Side-chain replacements in a minibinder against an FMN reductase-like protein

The target is an NADPH-dependent FMN reductase-like domain-containing protein from Actinomycetota. Its site combines a helix near the C-terminus with neighbouring loops, and the binder is a helical protein of 79 residues. All structures and binding outcomes here come from computation, not from measurement.

Target sequence: MAVLLVVHHSPGPSLGAMLEQVLVGADAAGITGVEIRSVDALNAHASMVQAADGIILGTPANLGYMSGALKHFFDTTYNECLGATDSMPYGVFIHGESDTSGALLGITKIVTGLRWRLAQPDLSCIGAPDQSMLEACWELGAAMAAGLMDLPQA

Starting binder: MSLDELFEKYRKKQKKEIFNSYFNFFKVIFKKAREEGDLEKFLKLMERMAERVEKYDEEAEKIFKEFFEELEKELEKEE

Predicted structure:
């Protein structure tokens, strides 16, 4: 059973709606052999990342950066994941009111150091998510989960 | 050429792991769309995903468009 880990901190309705679509997409009918594990960034630890076969990161762009919760997740897991999670396929969804580029840049620098690999285009939403953005979130979840199908069982 | 062979052909052409996720996803959604009789919804989804990929990688877009054109030809044969 492959594991898709979704690490997020979703204090508001906009990012929460995006997260819901990611989780629904990851659990889409026809995707088999993939377990979806969703956890708040403040409760995630390195053992969860080491057990995952793929990861999706969700964050608001608070004050131009990733949430303090997601940064805390990286700060507390980085050293234990370094060298232990090489080639981790990852995806990202970000919500902000005006600018998400700082949050994306911050995440990219960290995951580059971890040697994770981008498995789906990053999703950035400015303002309230419209139908097209919610569909893209569903597709992110579904594509990440489908990409883990057919992995050898340990 | 069968549809399974077509999906595998383009999975082997991919040069970035990002395409492996797309082709597995397309297989899942295509199978569902055939069972529901709604291939138009599947094709619209593929077009939308191609538009998102274009922003990130022009070579990836080219391979994706080749796949889409060939898939449409194979689907026309099944009419």
């Amino acid at each position: 059973m492959a594991v898709l880990l979704v690490v997020h901190h979703s204090p508001g309705p906009s990012l929460g709606a995006m997260l819901e679509q990611v989780l629904v997409g990851a659990d889409a009918a026809g995707i088999t052999g993939v377990e979806i594990r969703s956890v708040d960034a403040l409760n995630a630890h390195a053992s969860m990342v080491q057990a995952a076969d793929g990861i999706i990161l969700g964050t608001p762009a608070n004050l131009g950066y990733m949430s303090g919760a997601l940064k805390h997740f990286f700060d507390t897991t980085y050293n234990e994941c370094l060298g232990a999670t090489d080639s981790m396929p990852y995806g990202v969804f970000i919500h902000g009111e005006s600018d998400t580029s700082g949050a994306l840049l911050g995440i990219t620098k960290i995951v580059t150091g971890l040697r994770w690999r981008l498995a789906q285009p990053d999703l950035s939403c400015i303002g309230a998510p419209d139908q097209s953005m919610l569909e893209a979130c569903w597709e992110l979840g579904a594509a990440m989960a489908a990409g883990l199908m057919d992995l050898p069982q340990a | 050429m069968s549809l399974d062979e077509l999906f595998e052909k383009y999975r082997k052409k991919q040069k970035k792991e990002i395409f492996n996720s797309y082709f597995n996803f397309f297989k899942v959604i295509f199978k569902k769309a055939r069972e529901e009789g709604d291939l138009e919804k599947f094709l619209k989804l593929m077009e939308r995903m191609a538009e998102r990929v274009e922003k990130y990688d022009e070579e990836a877009e080219k391979i994706f468009k080749e796949f889409f054109e060939e898939l449409e030809k194979e689907l026309e044969k099944e009419e």

At the start, binder helix 2 lays F25 against target W138, A142 and A143, while its E17, I18 and Y22 meet the target loop spanning R117 to P121. From helix 3, binder R48 and R52 form salt bridges with target E139. Each candidate carries replacements in the binder and is compared with the parent, the best design so far.

The first candidate, V28->A + R52->F, is predicted to be harmful for binding. In the parent, V28 touches target G30 and M149, and R52 lies against target A136 while pairing with E139. The replacements remove nonpolar bulk and a positive charge together. No reliable pose emerges to show which matters, and the starting design remains the parent.

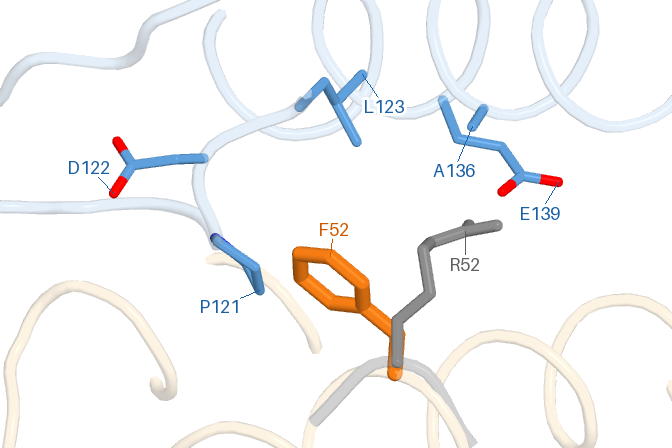
R52->F laid onto the parent's pose near target P121, A136 and E139, with the old side chain gray, the new one orange and target residues blue. Only one of the repeated predictions is pictured each time, with dashes for its possible hydrogen bonds; the description keeps to bonds found in a majority of the models.

With L45->M + R48->W, the binder is expected to bind less tightly. Both positions are on helix 3, where L45 rests against target E139 and R48 bridges to target E135 and E139. Tryptophan cannot supply that charge pairing, a plausible cost, but the model cannot place this variant with confidence. The pair is dropped.

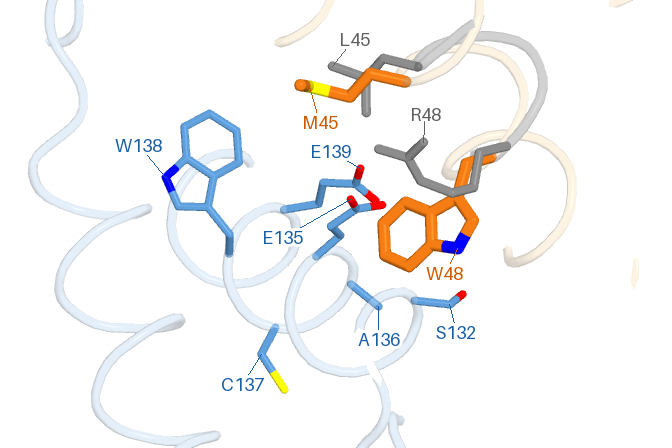
L45->M + R48->W laid onto the parent's pose near target E135, W138 and E139.

With K32->R + R52->F + Y56->E, the predicted hold on the target is about unchanged. The pose shifts, and F52 lies along target L118 to P121 instead of pairing with E139. R32 reaches target W138, while E56 loses the tyrosine's contacts with target P121 and the D122 backbone. Binder R11 gains a salt bridge to target D150, but binder E17 and R48 lose theirs to target R117 and E135. Gains and losses may cancel, and the parent stays.

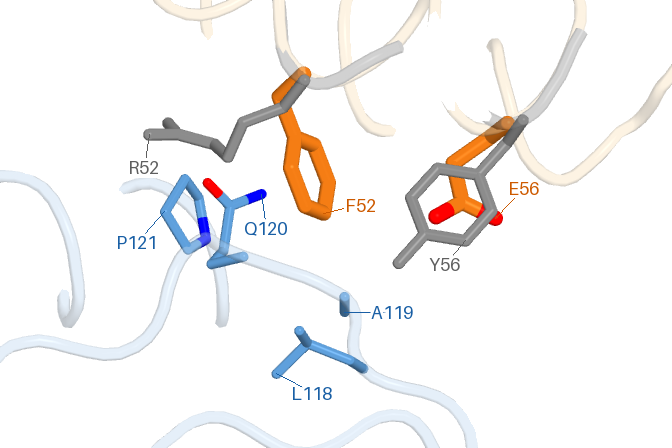
R52->F + Y56->E beside target L118 to P121, with the old binder laid onto the new pose.

Next is N20->A + R52->F + E54->K, and its computed effect on affinity is strongly beneficial. The pose again shifts, setting F52 against target L118, Q120 and P121, a loop surface that plausibly suits a flat ring. Binder I18 gains contact with target R117, S21 meets target G147, and Y22 hydrogen-bonds to the target A119 backbone. The salt bridges to target R117 and E135 are lost. Positions 20 and 54 make no steady contact before or after, yet F52 has brought no gain in other combinations, so the credit stays with the set. This becomes the parent.

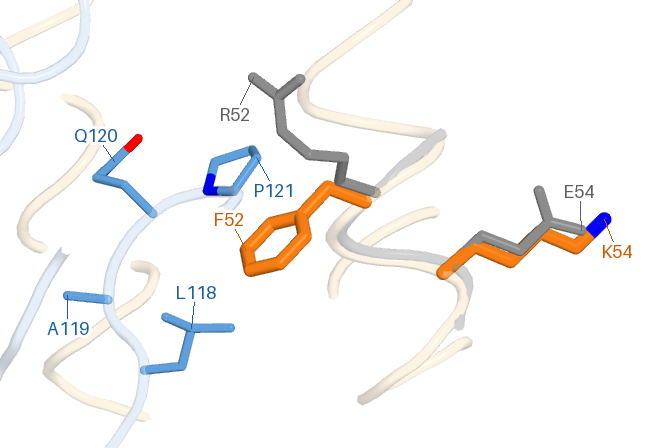
R52->F + E54->K with target L118 to P121, the old binder laid onto the new pose.

Against this parent, I29->F + K41->E + R48->K loses heavily on predicted affinity. F29 still touches target W138 and K48 still pairs with target E139, although binder L45 loses contact with that glutamate. Position 41 trades a salt bridge with target E135 for a negative charge close to it. Repulsion is the likeliest explanation, though it is not isolated. None of these is kept.

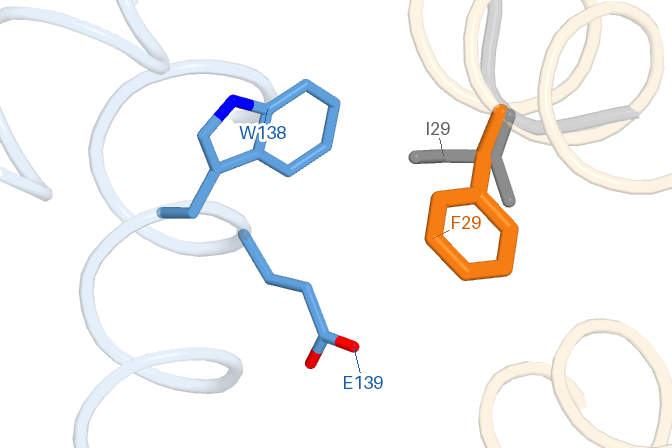
I29->F beside target W138 and E139.

The I18->D + Y22->F + F25->V variant is severely impaired in modelled binding, and its placement is uncertain. It alters three contacts along helix 2. Aspartate puts a charge where I18 meets target R117 and A119, phenylalanine lacks the hydroxyl that bonds to the A119 backbone, and valine is much smaller than the ring covering target E139, A142 and A143. Any of these could contribute, and the parent stands.

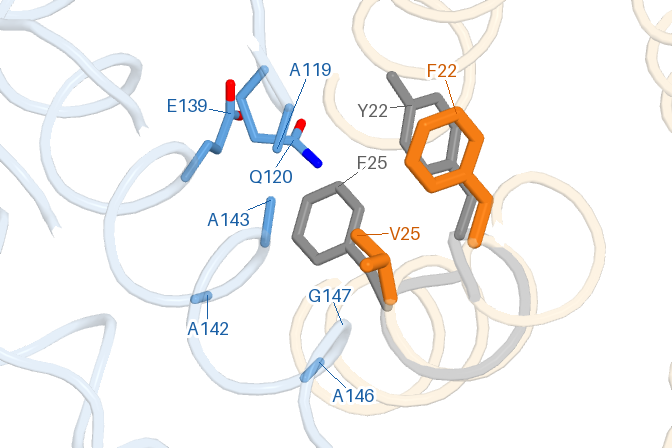
Y22->F + F25->V near target A119, Q120, A142 and A143.

For binding to the target, I18->Y + V28->A is predicted to be very harmful. Tyrosine may be too bulky for the space I18 fills beside target R117 and A119. Alanine shortens a side chain that only grazes target A29, G30 and I31. With no dependable pose, both ideas remain inferences, and the pair is discarded.

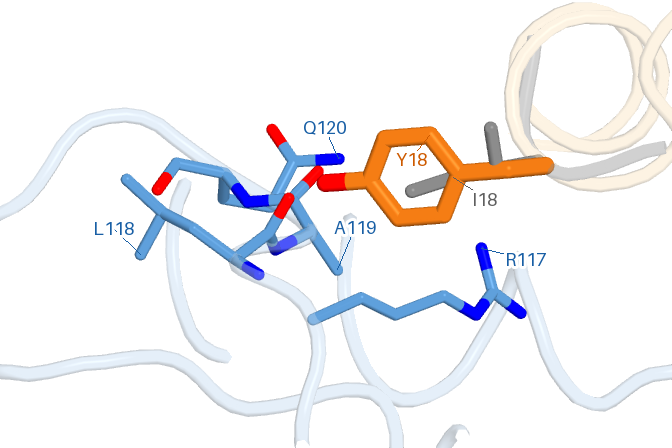
I18->Y laid onto the parent's pose beside target R117 to Q120.

With I29->Y alone, the binder is expected to bind more tightly. Isoleucine touches only target W138, whereas tyrosine keeps that contact, extends to target E139 and hydrogen-bonds to it. Binder V28 also settles against target I31. A ring tipped with a hydroxyl seems well suited to a tryptophan next to a carboxylate. Y29 joins the parent.

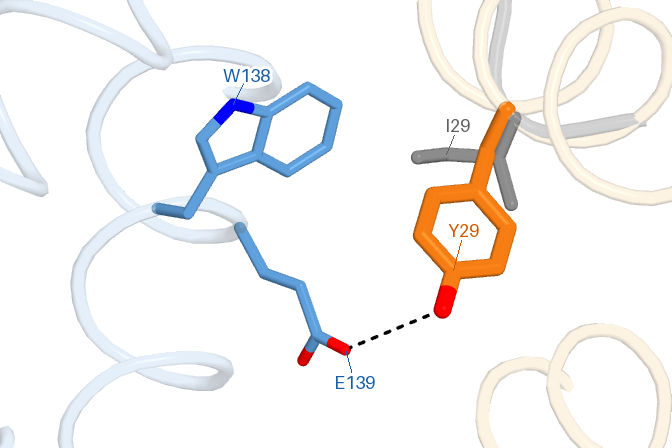
I29->Y beside target W138 and E139.

With F25->L, the modelled hold on the target loosens sharply, and no convincing pose remains. F25 lies over E139, A142 and A143 on the target helix. The small alanines probably leave a space that a broad ring fills and leucine cannot, so being hydrophobic appears insufficient here. F25 stays.

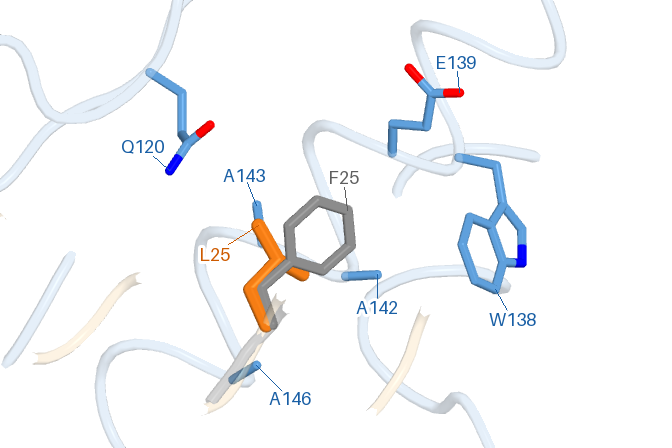
F25->L laid onto the parent's pose near target E139, A142 and A143.

For F25->L + V28->H + F52->W, the expected effect on affinity is strongly detrimental. Histidine brings a polar ring where V28 touches target I31, and tryptophan enlarges the group lying along target L118 to P121. The pose is unresolved. Since F25->L is costly by itself, this discarded candidate says little about the other two.

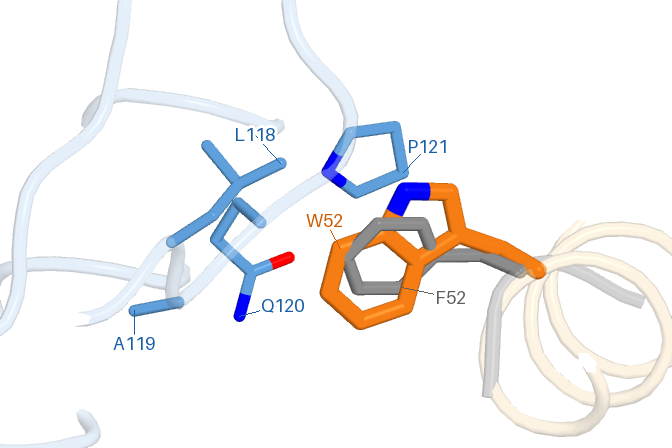
F52->W laid onto the parent's pose beside target L118 to P121.

Against the parent, F52->L loses by a wide margin on predicted affinity. F52 spans target L118, A119, Q120 and P121, and the leucine variant has no trustworthy pose. Aromatic rings often sit well against proline and flat peptide groups, which a smaller, branched side chain probably covers poorly. F52 is retained.

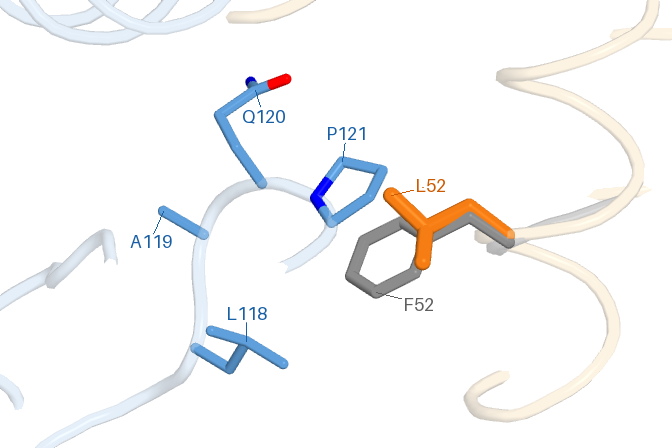
F52->L laid onto the parent's pose beside target L118 to P121.

The R11->N variant is badly impaired in computed binding and cannot be placed reliably. In the parent, R11 reaches from helix 1 to form a salt bridge with target D150. Asparagine is shorter and neutral, so the result suggests that this pose depends on a long, positive side chain here. The replacement is dropped.

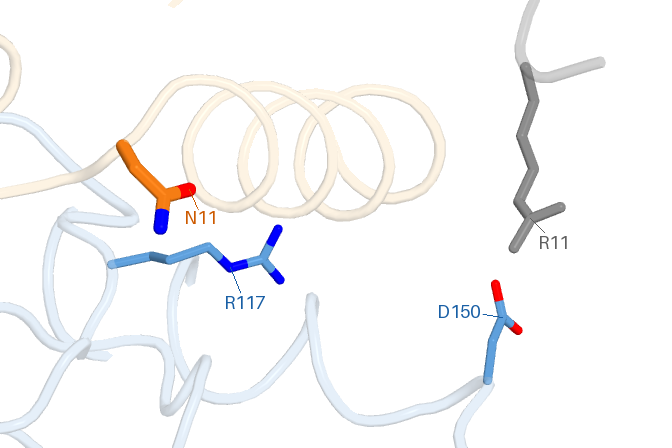
R11->N laid onto the parent's pose near target R117 and D150.

For binding, N24->L + F52->I is predicted to be very harmful. N24 touches target A146 and M149 and hydrogen-bonds to the A146 backbone and to D150, bonds a leucine side chain cannot make. Isoleucine removes the ring at 52, which might alone explain the loss, given the leucine result there. No clear pose separates the two, and neither is kept.

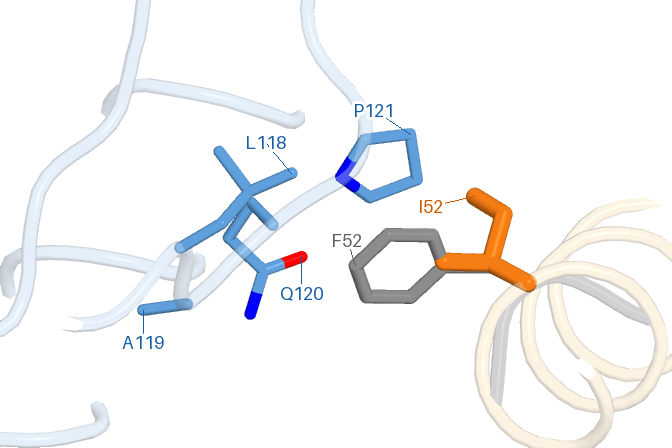
F52->I laid onto the parent's pose beside target L118 to P121.

With Y29->L + L45->M + R48->K, the binder is expected to bind far less tightly. L29 only brushes target W138 and loses the hydrogen bond to target E139, while K48 fails to keep the salt bridge to that same glutamate. Binder N24 and V28 also lose contact with target M149 and I31, respectively. New packing of binder M45 on target E139 and binder M49 on target P121 apparently cannot compensate. The parent stays.

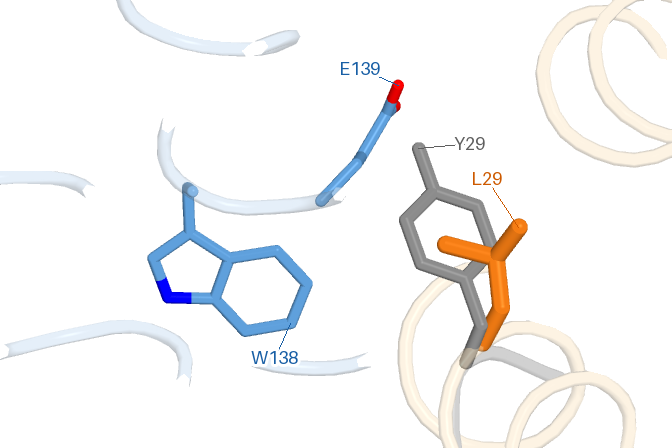
Y29->L beside target W138 and E139.

With N24->H, the predicted hold on the target is essentially unchanged. Histidine still lies against target A146 and M149 but makes neither of the asparagine's hydrogen bonds. Those bonds therefore seem dispensable, at least when the packing survives. The parent keeps N24.

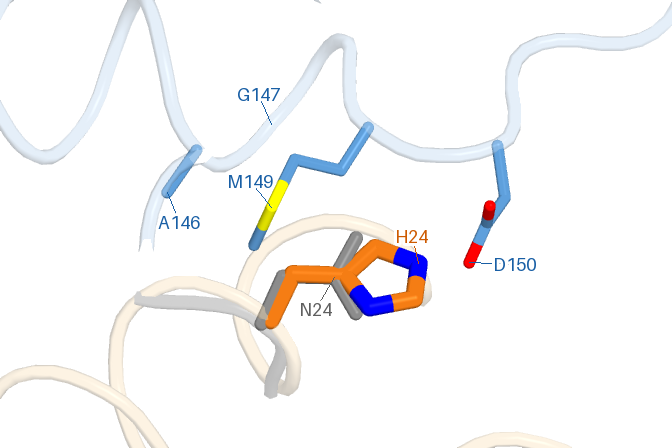
N24->H beside target A146, M149 and D150.

For R11->K + L45->A, the modelled effect on affinity is beneficial. Lysine preserves the salt bridge with target D150, and position 45 makes only glancing contact with target E139 before and after. Binder V28 gains contact with target G30. These small changes do not clearly explain the gain or assign it to either replacement. Both go into the parent.

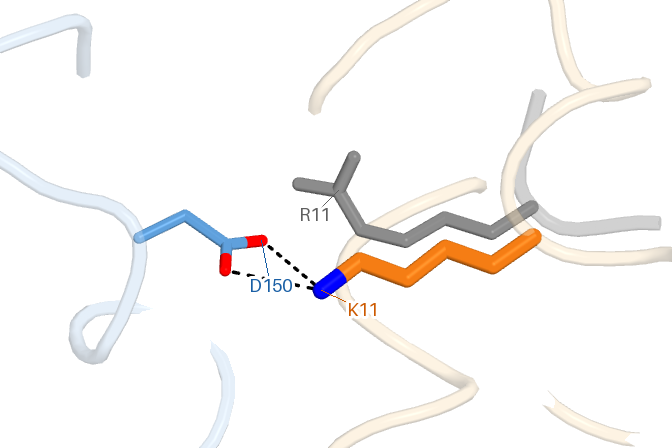
R11->K beside target D150.

Against the new parent, V28->A loses on predicted affinity. Valine rests on target G30 and I31, whereas alanine only skims target A29 and I31, and binder Y22 loses contact with target Q120. The two extra methyl groups seem necessary to reach this loop, consistent with the losses in both earlier candidates carrying V28->A. V28 stays.

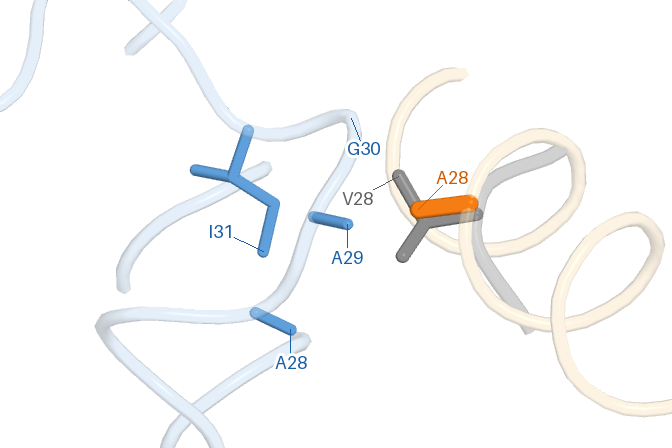
V28->A beside target A28, A29, G30 and I31.

The Q14->G variant is greatly impaired in modelled binding. Position 14 lies in a binder loop and has no steady target contact with either residue. Even so, binder I18, Y22 and V28 lose their packing on target A119, Q120 and G30, respectively. Glycine may loosen the loop that positions helix 2, an indirect cause the contacts cannot confirm. Q14 is retained.

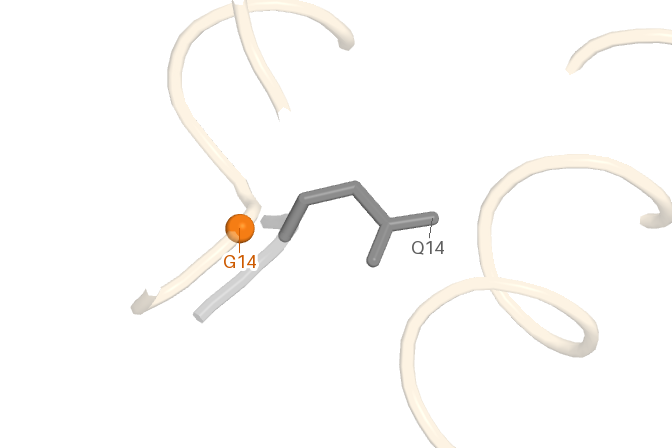
Q14->G, with no target residue close enough to be drawn.

For binding to the target, I18->P + Y22->L + F52->L is predicted to be very harmful. P18 keeps target R117 but loses A119, and proline may also distort helix 2. L22 loses the hydrogen bond to the target A119 backbone and scarcely reaches Q120. L52 covers only target Q120 and P121, supporting the idea that leucine is too small there. Binder E17 also comes near the like-charged target D150. The set is discarded.

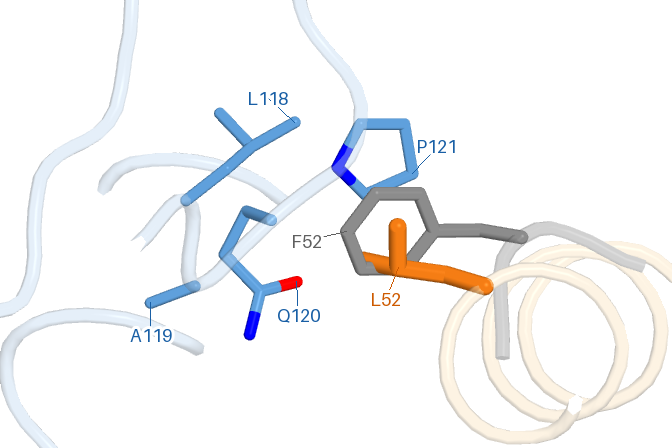
F52->L beside target L118 to P121.

The best design overall carries R11->K + N20->A + I29->Y + L45->A + R52->F + E54->K. It is predicted to bind far better than the starting binder, and its interface is modelled with confidence.

Final binder: MSLDELFEKYKKKQKKEIFASYFNFFKVYFKKAREEGDLEKFLKAMERMAEFVKKYDEEAEKIFKEFFEELEKELEKEE

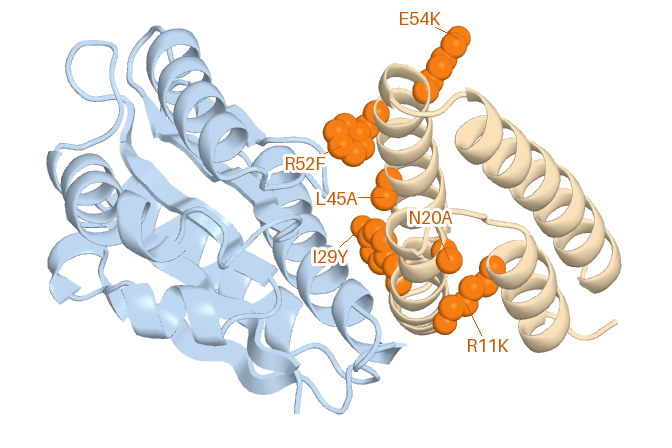
The whole final complex, with the target pale blue, the binder pale orange and side chains that differ from the start shown as orange spheres.

For this target, the predictions favor three aromatic side chains on the binder: F25 over target A142 and A143, F52 along target L118 to P121, and Y29 against target W138 with a hydrogen bond to E139. They also favor lysine or arginine at binder position 11, facing target D150, and the bulk of valine at 28, against target G30 and I31. Binder position 24 accepts asparagine or histidine against target A146 and M149.

Binder I18 and Y22 on the target loop around A119, and binder R48 opposite target E139, also look worth keeping, although they are only ever replaced in combinations. The predictions argue against leucine at binder 25 or 52, a short neutral residue at 11, alanine at 28 and glycine at 14, and less firmly against a negative charge facing target E135.